The target is a KEOPS complex subunit from a Candidatus Verstraetearchaeota archaeon, possibly a single domain of it: MKERAKATPKVSVFAVLEFHYEKAEDAEIVAKTVSPDNLNLPKGLSICTALHGKLVKVEVVNRRGIASARATLDDLISSIQLAEATLQAVKT

The starting design is a 66-residue minibinder: MARPYARIVIEFKNPGGSFQLEFDGNKVSVRRFDPDGNLLFPDVESSNLSLEEALELAFEEFEEAQ

The site has two parts. The binder's first strand pairs through backbone hydrogen bonds with the target strand running from Lys10 to His20. The binder's helix lies against a target helix that presents hydrophobic Ile66, Ala69, Leu73 and Ile77 beside polar Arg70, Asp74 and Gln81.

All structures and effects on binding described here are computed, not measured. Each round makes substitutions in the incumbent, the best binder so far, and is judged against it.

## Round 1: E63V

Glu63, on the binder's helix, only brushes target Arg70. Replacing it with valine is computed to be neutral, and the starting design stays. Val63 finds no lasting partner, so the acid probably contributes little in this pose.

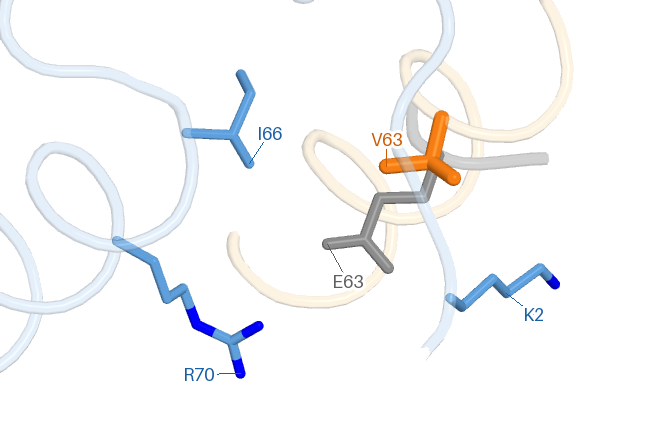
E63V near target Lys2, Ile66 and Arg70, with the old side chain gray, the new one orange and target residues blue. Only one of the repeated predictions is pictured each time, with dashes for its possible hydrogen bonds; the text counts only contacts that most of the models share.

## Round 2: N14D

Asn14, in the loop after the binder's first strand, rests against target Val11. The change to aspartate is computed to make no real difference and is not kept. Asp14 holds the same contact, as suits a side chain of nearly identical shape.

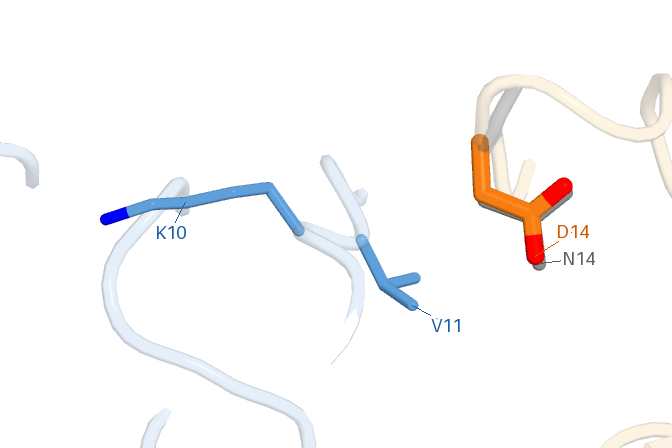
N14D beside target Lys10 and Val11.

## Round 3: E11L

The binder's Glu11 pairs through its backbone with target Phe14. Leucine here is computed to be neutral, leaving the incumbent in place. It preserves the pairing and adds side-chain contact with Phe14, apparently too little to matter.

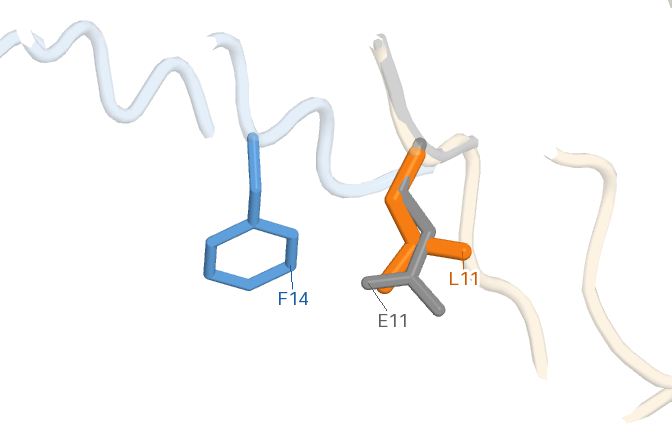
E11L next to target Phe14.

## Round 4: V9P/E52A/F59M

Binder Val9 pairs with target Val16, Glu52 hydrogen-bonds to target Gln81, and Phe59 sits among target Ile66, Ala69, Arg70 and Leu73. The combination is computed to be strongly unfavorable and is dropped.

The model cannot place this binder reliably. Proline is a natural suspect, since it lacks the amide hydrogen needed for strand pairing, but the loss of the aromatic ring or the Gln81 bond may also count.

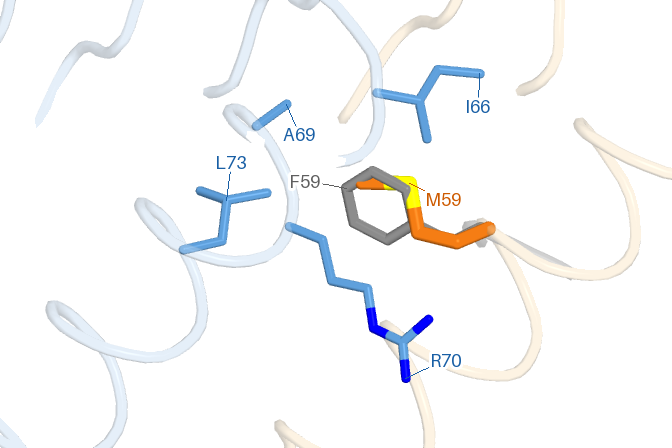
F59M with target Ile66, Ala69, Arg70 and Leu73.

## Round 5: A6V/F62L/E63S

Binder Ala6 touches target Phe19, Phe62 meets target Val11 and Ile66, and Glu63 grazes target Arg70. Together the substitutions are computed to be unfavorable and are discarded.

Val6 and Leu62 keep the same partners, and Ser63 skims Ile66. However, binder Phe12 loses Ile66 and Asn14 loses Val11. Packing at this end may loosen, though no single substitution can be blamed.

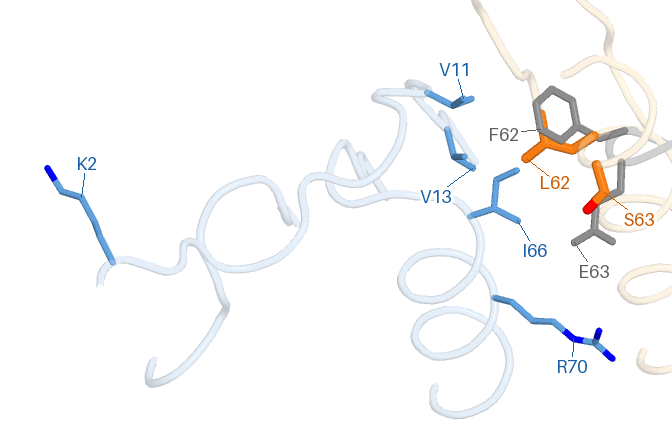
F62L/E63S with target Lys2, Val11, Val13, Ile66 and Arg70.

## Round 6: L55Y

Leu55, on the binder's helix, lies against target Leu73, Asp74 and Ile77. Tyrosine is computed to be no more favorable, nor less, and is not adopted. It retains these neighbors and hydrogen-bonds to Asp74. The site seems to have room for a ring, while the bond may merely replace one to water.

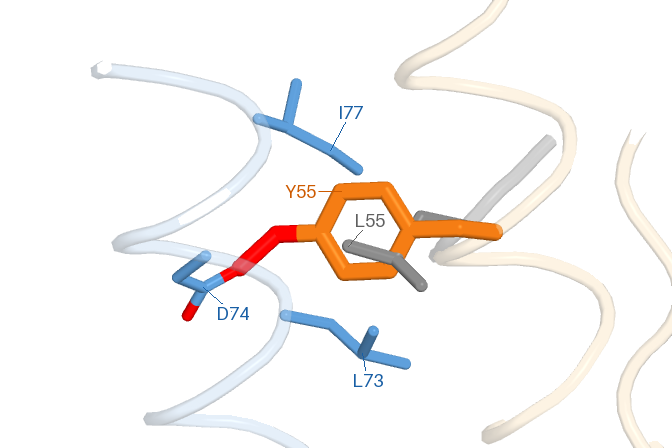
L55Y against target Leu73, Asp74 and Ile77.

## Round 7: F12S

Phe12, on the binder's strand, nestles against target Val11, Val13 and Ile66. Cutting it back to serine is computed to be favorable, and F12S becomes the incumbent.

Ser12 only skims target Lys10 and Val11, but the strand slides into a new register, two residues along. Binder Arg3 replaces Tyr5 as the backbone partner of target His20, Glu11 pairs with target Ser12, and Ala2 reaches target Phe19 and Tyr21. The phenyl ring may have been holding the strand in a less favorable alignment.

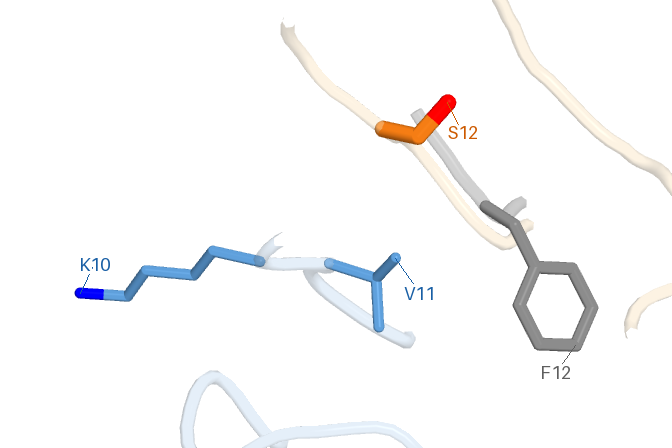
F12S near target Lys10 and Val11, with the old binder laid onto the new pose.

## Round 8: A2I

Ala2, near the binder's N-terminus, touches target Phe19 and Tyr21. Isoleucine in its place is computed to be unfavorable, so alanine stays.

The pose moves, taking Ile2 to target Glu84, Leu87, Gln88 and Lys91. The backbone bonds from binder Arg3 to target His20 and from binder Tyr5 to target Glu18 disappear. The branched side chain probably does not fit where alanine sat, and its new contacts seem not to repay the lost pairing.

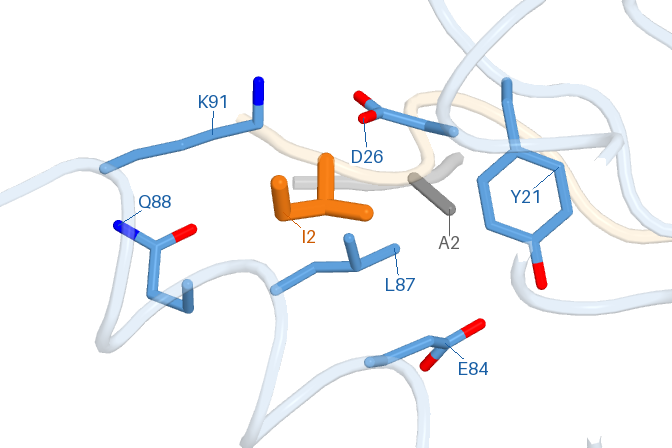
A2I with target Tyr21, Asp26, Glu84, Leu87, Gln88 and Lys91, the old binder overlaid on the new pose.

## Round 9: E11K/K13S/E22V

Binder Glu11 pairs with target Ser12 and leans on target Phe14. Lys13 grazes target Pro9 and Lys10, while Glu22, on the binder's second strand, has no regular partner. This set is computed to be unfavorable and is rejected.

Val22 stays out of the interface, but Lys11 now pairs with target Phe14 and Ser13 with target Ser12. The strand is back in its starting register, which plausibly explains the loss.

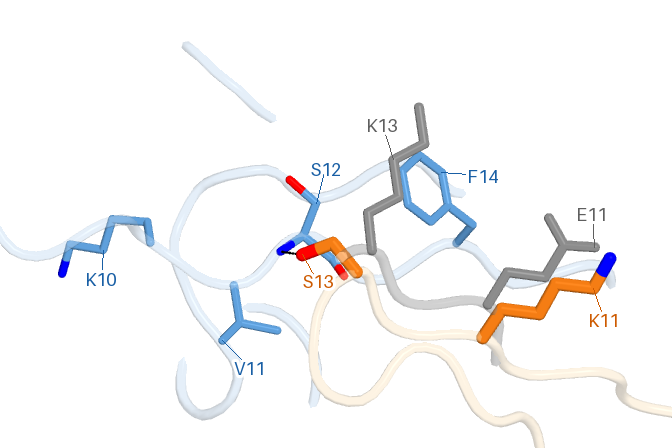
E11K/K13S with target Lys10, Val11, Ser12 and Phe14, the old binder overlaid on the new pose.

## Round 10: K13S

Here the only change is to binder Lys13, with its faint contact to target Pro9 and Lys10. The computed effect is neutral, and lysine stays. Ser13 hydrogen-bonds to the backbone of target Lys10, consistent with the shifted register. The slip in round 9 therefore seems to require E11K or E22V.

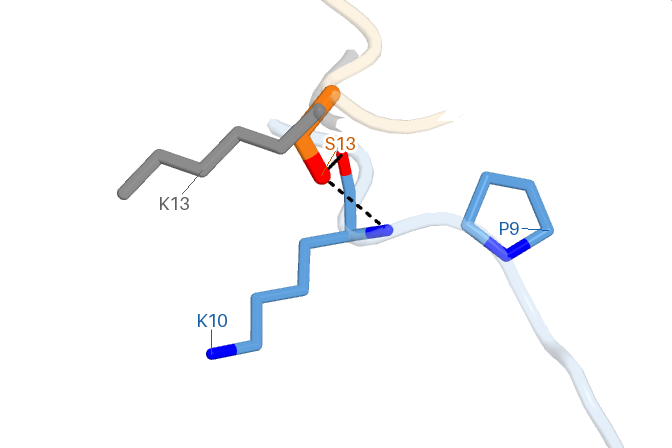
K13S beside target Pro9 and Lys10.

## Round 11: R3L/A6M/E52S

Binder Arg3 pairs with target His20, Ala6 brushes target Val16 and Leu17, and Glu52 brushes target Ile77 and Gln81. The trio is computed to be favorable, and all three join F12S in the incumbent.

Met6 settles against target Leu17, and binder Leu55 gains contact with target Asp74. Leu3 gives up the His20 bond, and Ser52 stays peripheral. Methionine's longer hydrophobic reach is a plausible source of the gain, but its share cannot be separated.

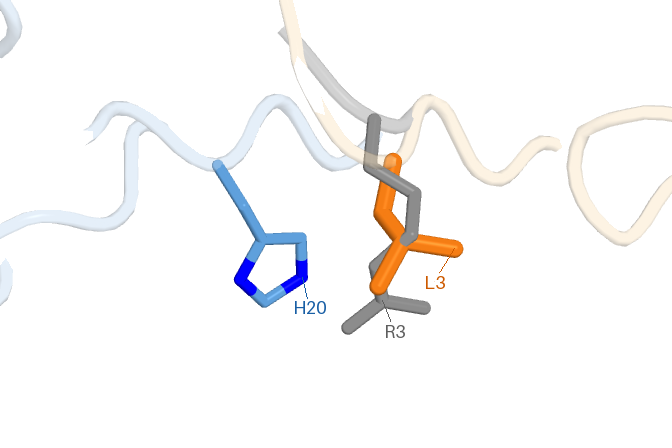
R3L near target His20.

## Round 12: M1S

The binder's Met1 lies against target Glu84. Serine is computed to be favorable here and is carried forward. Ser1 makes no persistent contact, so the contacts offer no clear explanation. Methionine may simply be a poor neighbor for a carboxylate.

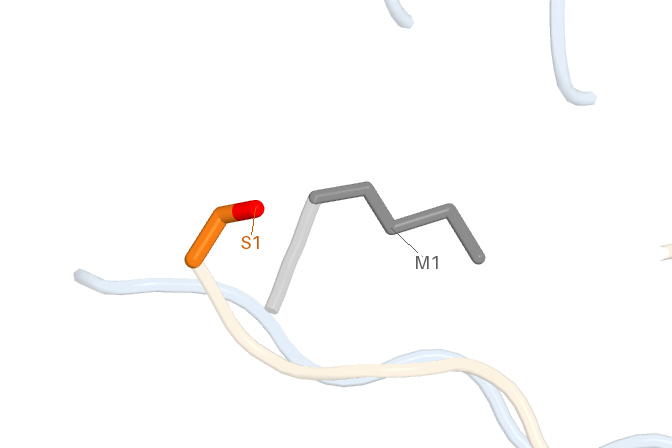
M1S with the old binder laid onto the new pose and no target residue close enough to draw.

## Round 13: V9T

Binder Val9 now pairs with target Phe14. Threonine is computed to be neutral and is not retained. The backbone bond survives, and binder Ile8 gains contact with target Leu73. Both side chains are beta-branched and suit a strand, which probably explains the tolerance.

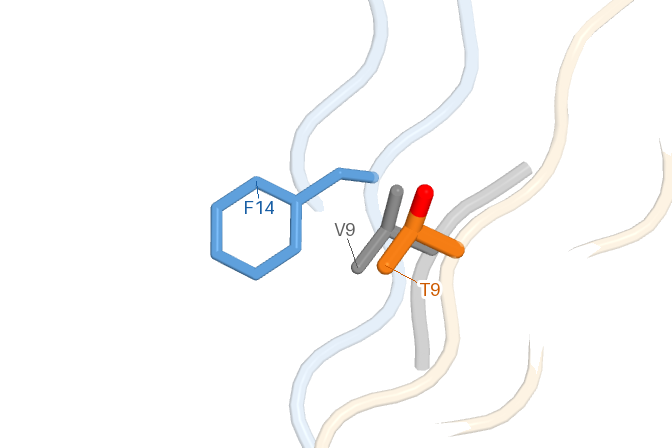
V9T next to target Phe14.

## Round 14: P4F

Pro4, just before the binder's strand, rests on target Phe19. A phenylalanine here is computed to be highly unfavorable, and proline stays.

Phe4 leaves Phe19, pairs with target His20 and touches target Tyr21 and Glu22, while binder Ala2 loses His20. Proline's compact, rigid ring may position this end of the binder in a way the bulky aromatic cannot.

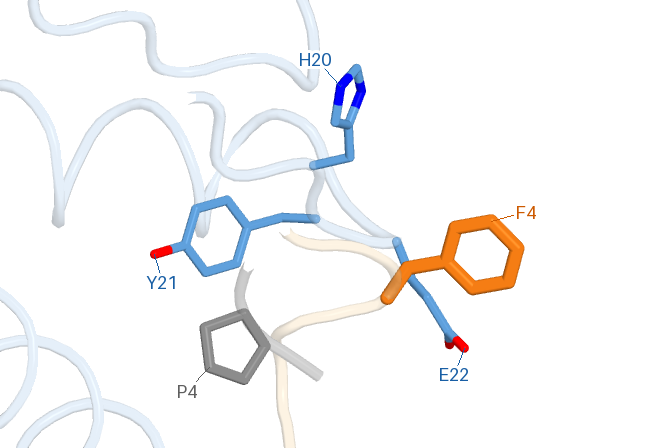
P4F with target His20, Tyr21 and Glu22, the old binder overlaid on the new pose.

## Round 15: R7K/I10L/L55V

Binder Arg7 pairs with target Val16. Ile10 contacts target Val11, Val13 and Ile66, the former partners of Phe12, and Leu55 meets target Leu73, Asp74 and Ile77. The combined change is computed to be unfavorable and is set aside.

Lys7 keeps its backbone bond, but Leu10 loses Ile66 and the shorter Val55 loses Asp74. Looser packing against the target helix may be the cause, despite new contacts from binder Ser1 to target Phe19, His20 and Tyr21.

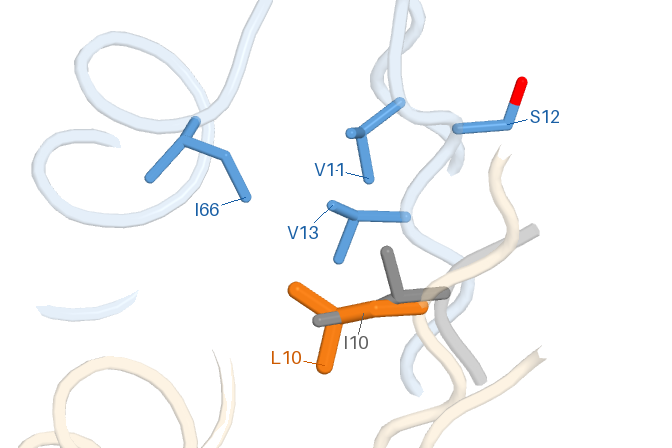
I10L among target Val11, Ser12, Val13 and Ile66.

## Round 16: Y5T

Binder Tyr5 pairs with target Glu18 and also lies against it. The swap to threonine is computed to be neutral, so the incumbent stands. Thr5 keeps the backbone bond without the packing, suggesting that the ring is dispensable.

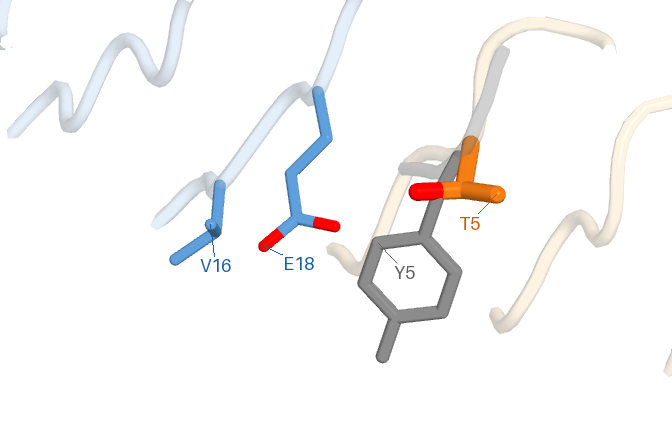
Y5T near target Val16 and Glu18.

## Round 17: E11K

Binder Glu11 still pairs with target Ser12 and touches target Phe14. Reversing its charge is computed to be strongly unfavorable, and glutamate stays.

Lys11 pairs with Phe14 instead, as in round 9, pointing to another register slip. Since leucine was tolerated in the starting register, the problem may be specific to lysine or to the shifted alignment. No lost salt bridge accounts for it.

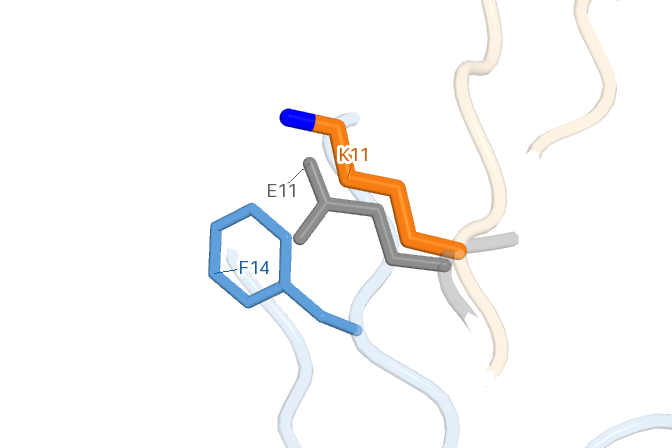
E11K beside target Phe14, with the old binder laid onto the new pose.

## Round 18: V9T/E11K/L51Q

Binder Val9 and Glu11 pair with target Phe14 and Ser12, respectively, while Leu51 on the binder's helix contacts target Phe19 and Ile77. The set is computed to be very unfavorable and is not kept.

Thr9, Lys11 and Lys13 all lose their strand pairing. Gln51 only skims target Ile77 and Gln81, and binder Leu55 loses Ile77. E11K alone is already very costly and V9T alone neutral, so glutamine's contribution is uncertain.

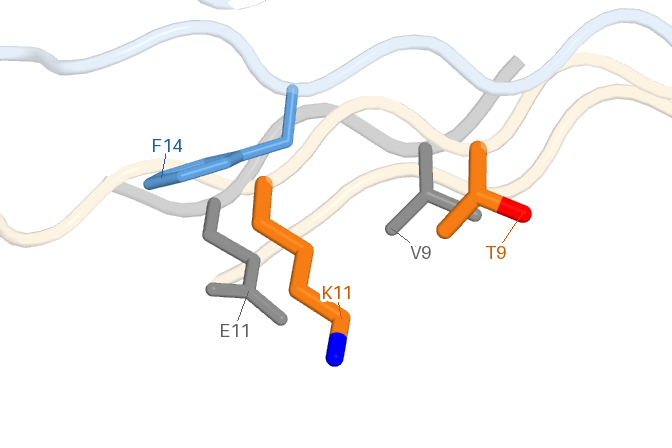
V9T/E11K near target Phe14, with the old binder laid onto the new pose.

## Round 19: L51D

Binder Leu51 bridges target Phe19 and Ile77, linking the strand and helix of the site. Aspartate there is computed to be strongly unfavorable and is rejected. Asp51 keeps Ile77 but loses Phe19. The likely cost is a short, charged side chain in a hydrophobic patch, much as polar glutamine also fails to hold Phe19.

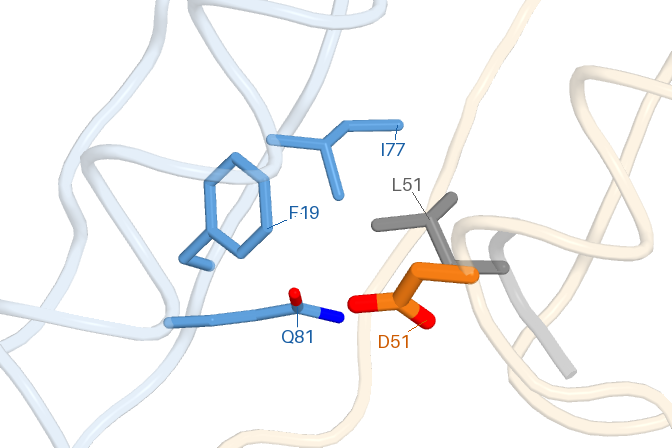
L51D with target Phe19, Ile77 and Gln81.

## The resulting design

The best design, from round 12, carries M1S/R3L/A6M/F12S/E52S and is computed to be far more favorable than the start, with a confidently predicted interface: SALPYMRIVIESKNPGGSFQLEFDGNKVSVRRFDPDGNLLFPDVESSNLSLSEALELAFEEFEEAQ

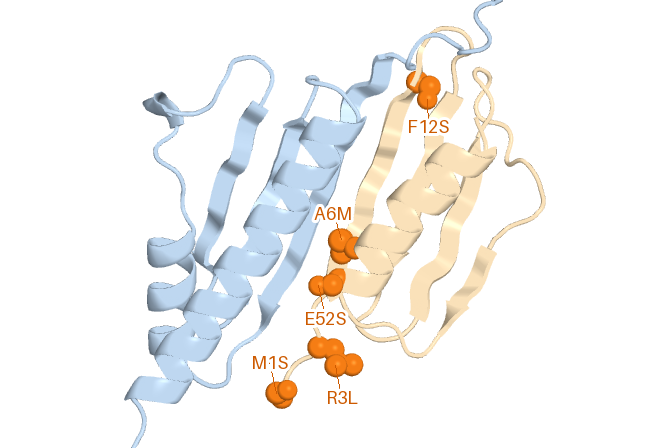
The final complex, with the target pale blue, the binder pale orange and side chains that differ from the start as orange spheres.

## What this target wants

The predictions favor strand pairing in the shifted register, with binder positions 5, 7, 9, 11 and 13 bonded to target Glu18, Val16, Phe14, Ser12 and Lys10, respectively. Positions 5 and 9 tolerate threonine, and 13 tolerates serine. Serine at 12 is preferred to phenylalanine, leaving Ile10 to meet target Val11, Val13 and Ile66.

Hydrophobic side chains supply most of the remaining modelled interface. Binder Met6 meets target Leu17, Leu51 spans target Phe19 and Ile77, and Leu55 covers target Leu73 and Ile77, with tyrosine tolerated there in the starting design. Binder Phe59 and Phe62 lie around target Ile66. Binder Glu56 and Glu63 form salt bridges with target Arg70, although their value in this pose is untested and Glu56 sits near the like charge of target Asp74.

At the binder's N-terminus, the predictions favor compact residues: Ser1, Ala2 and Pro4. They argue against added bulk at 2 or 4, lysine at 11 and an acid at 51 and, less conclusively, against proline within the paired strand.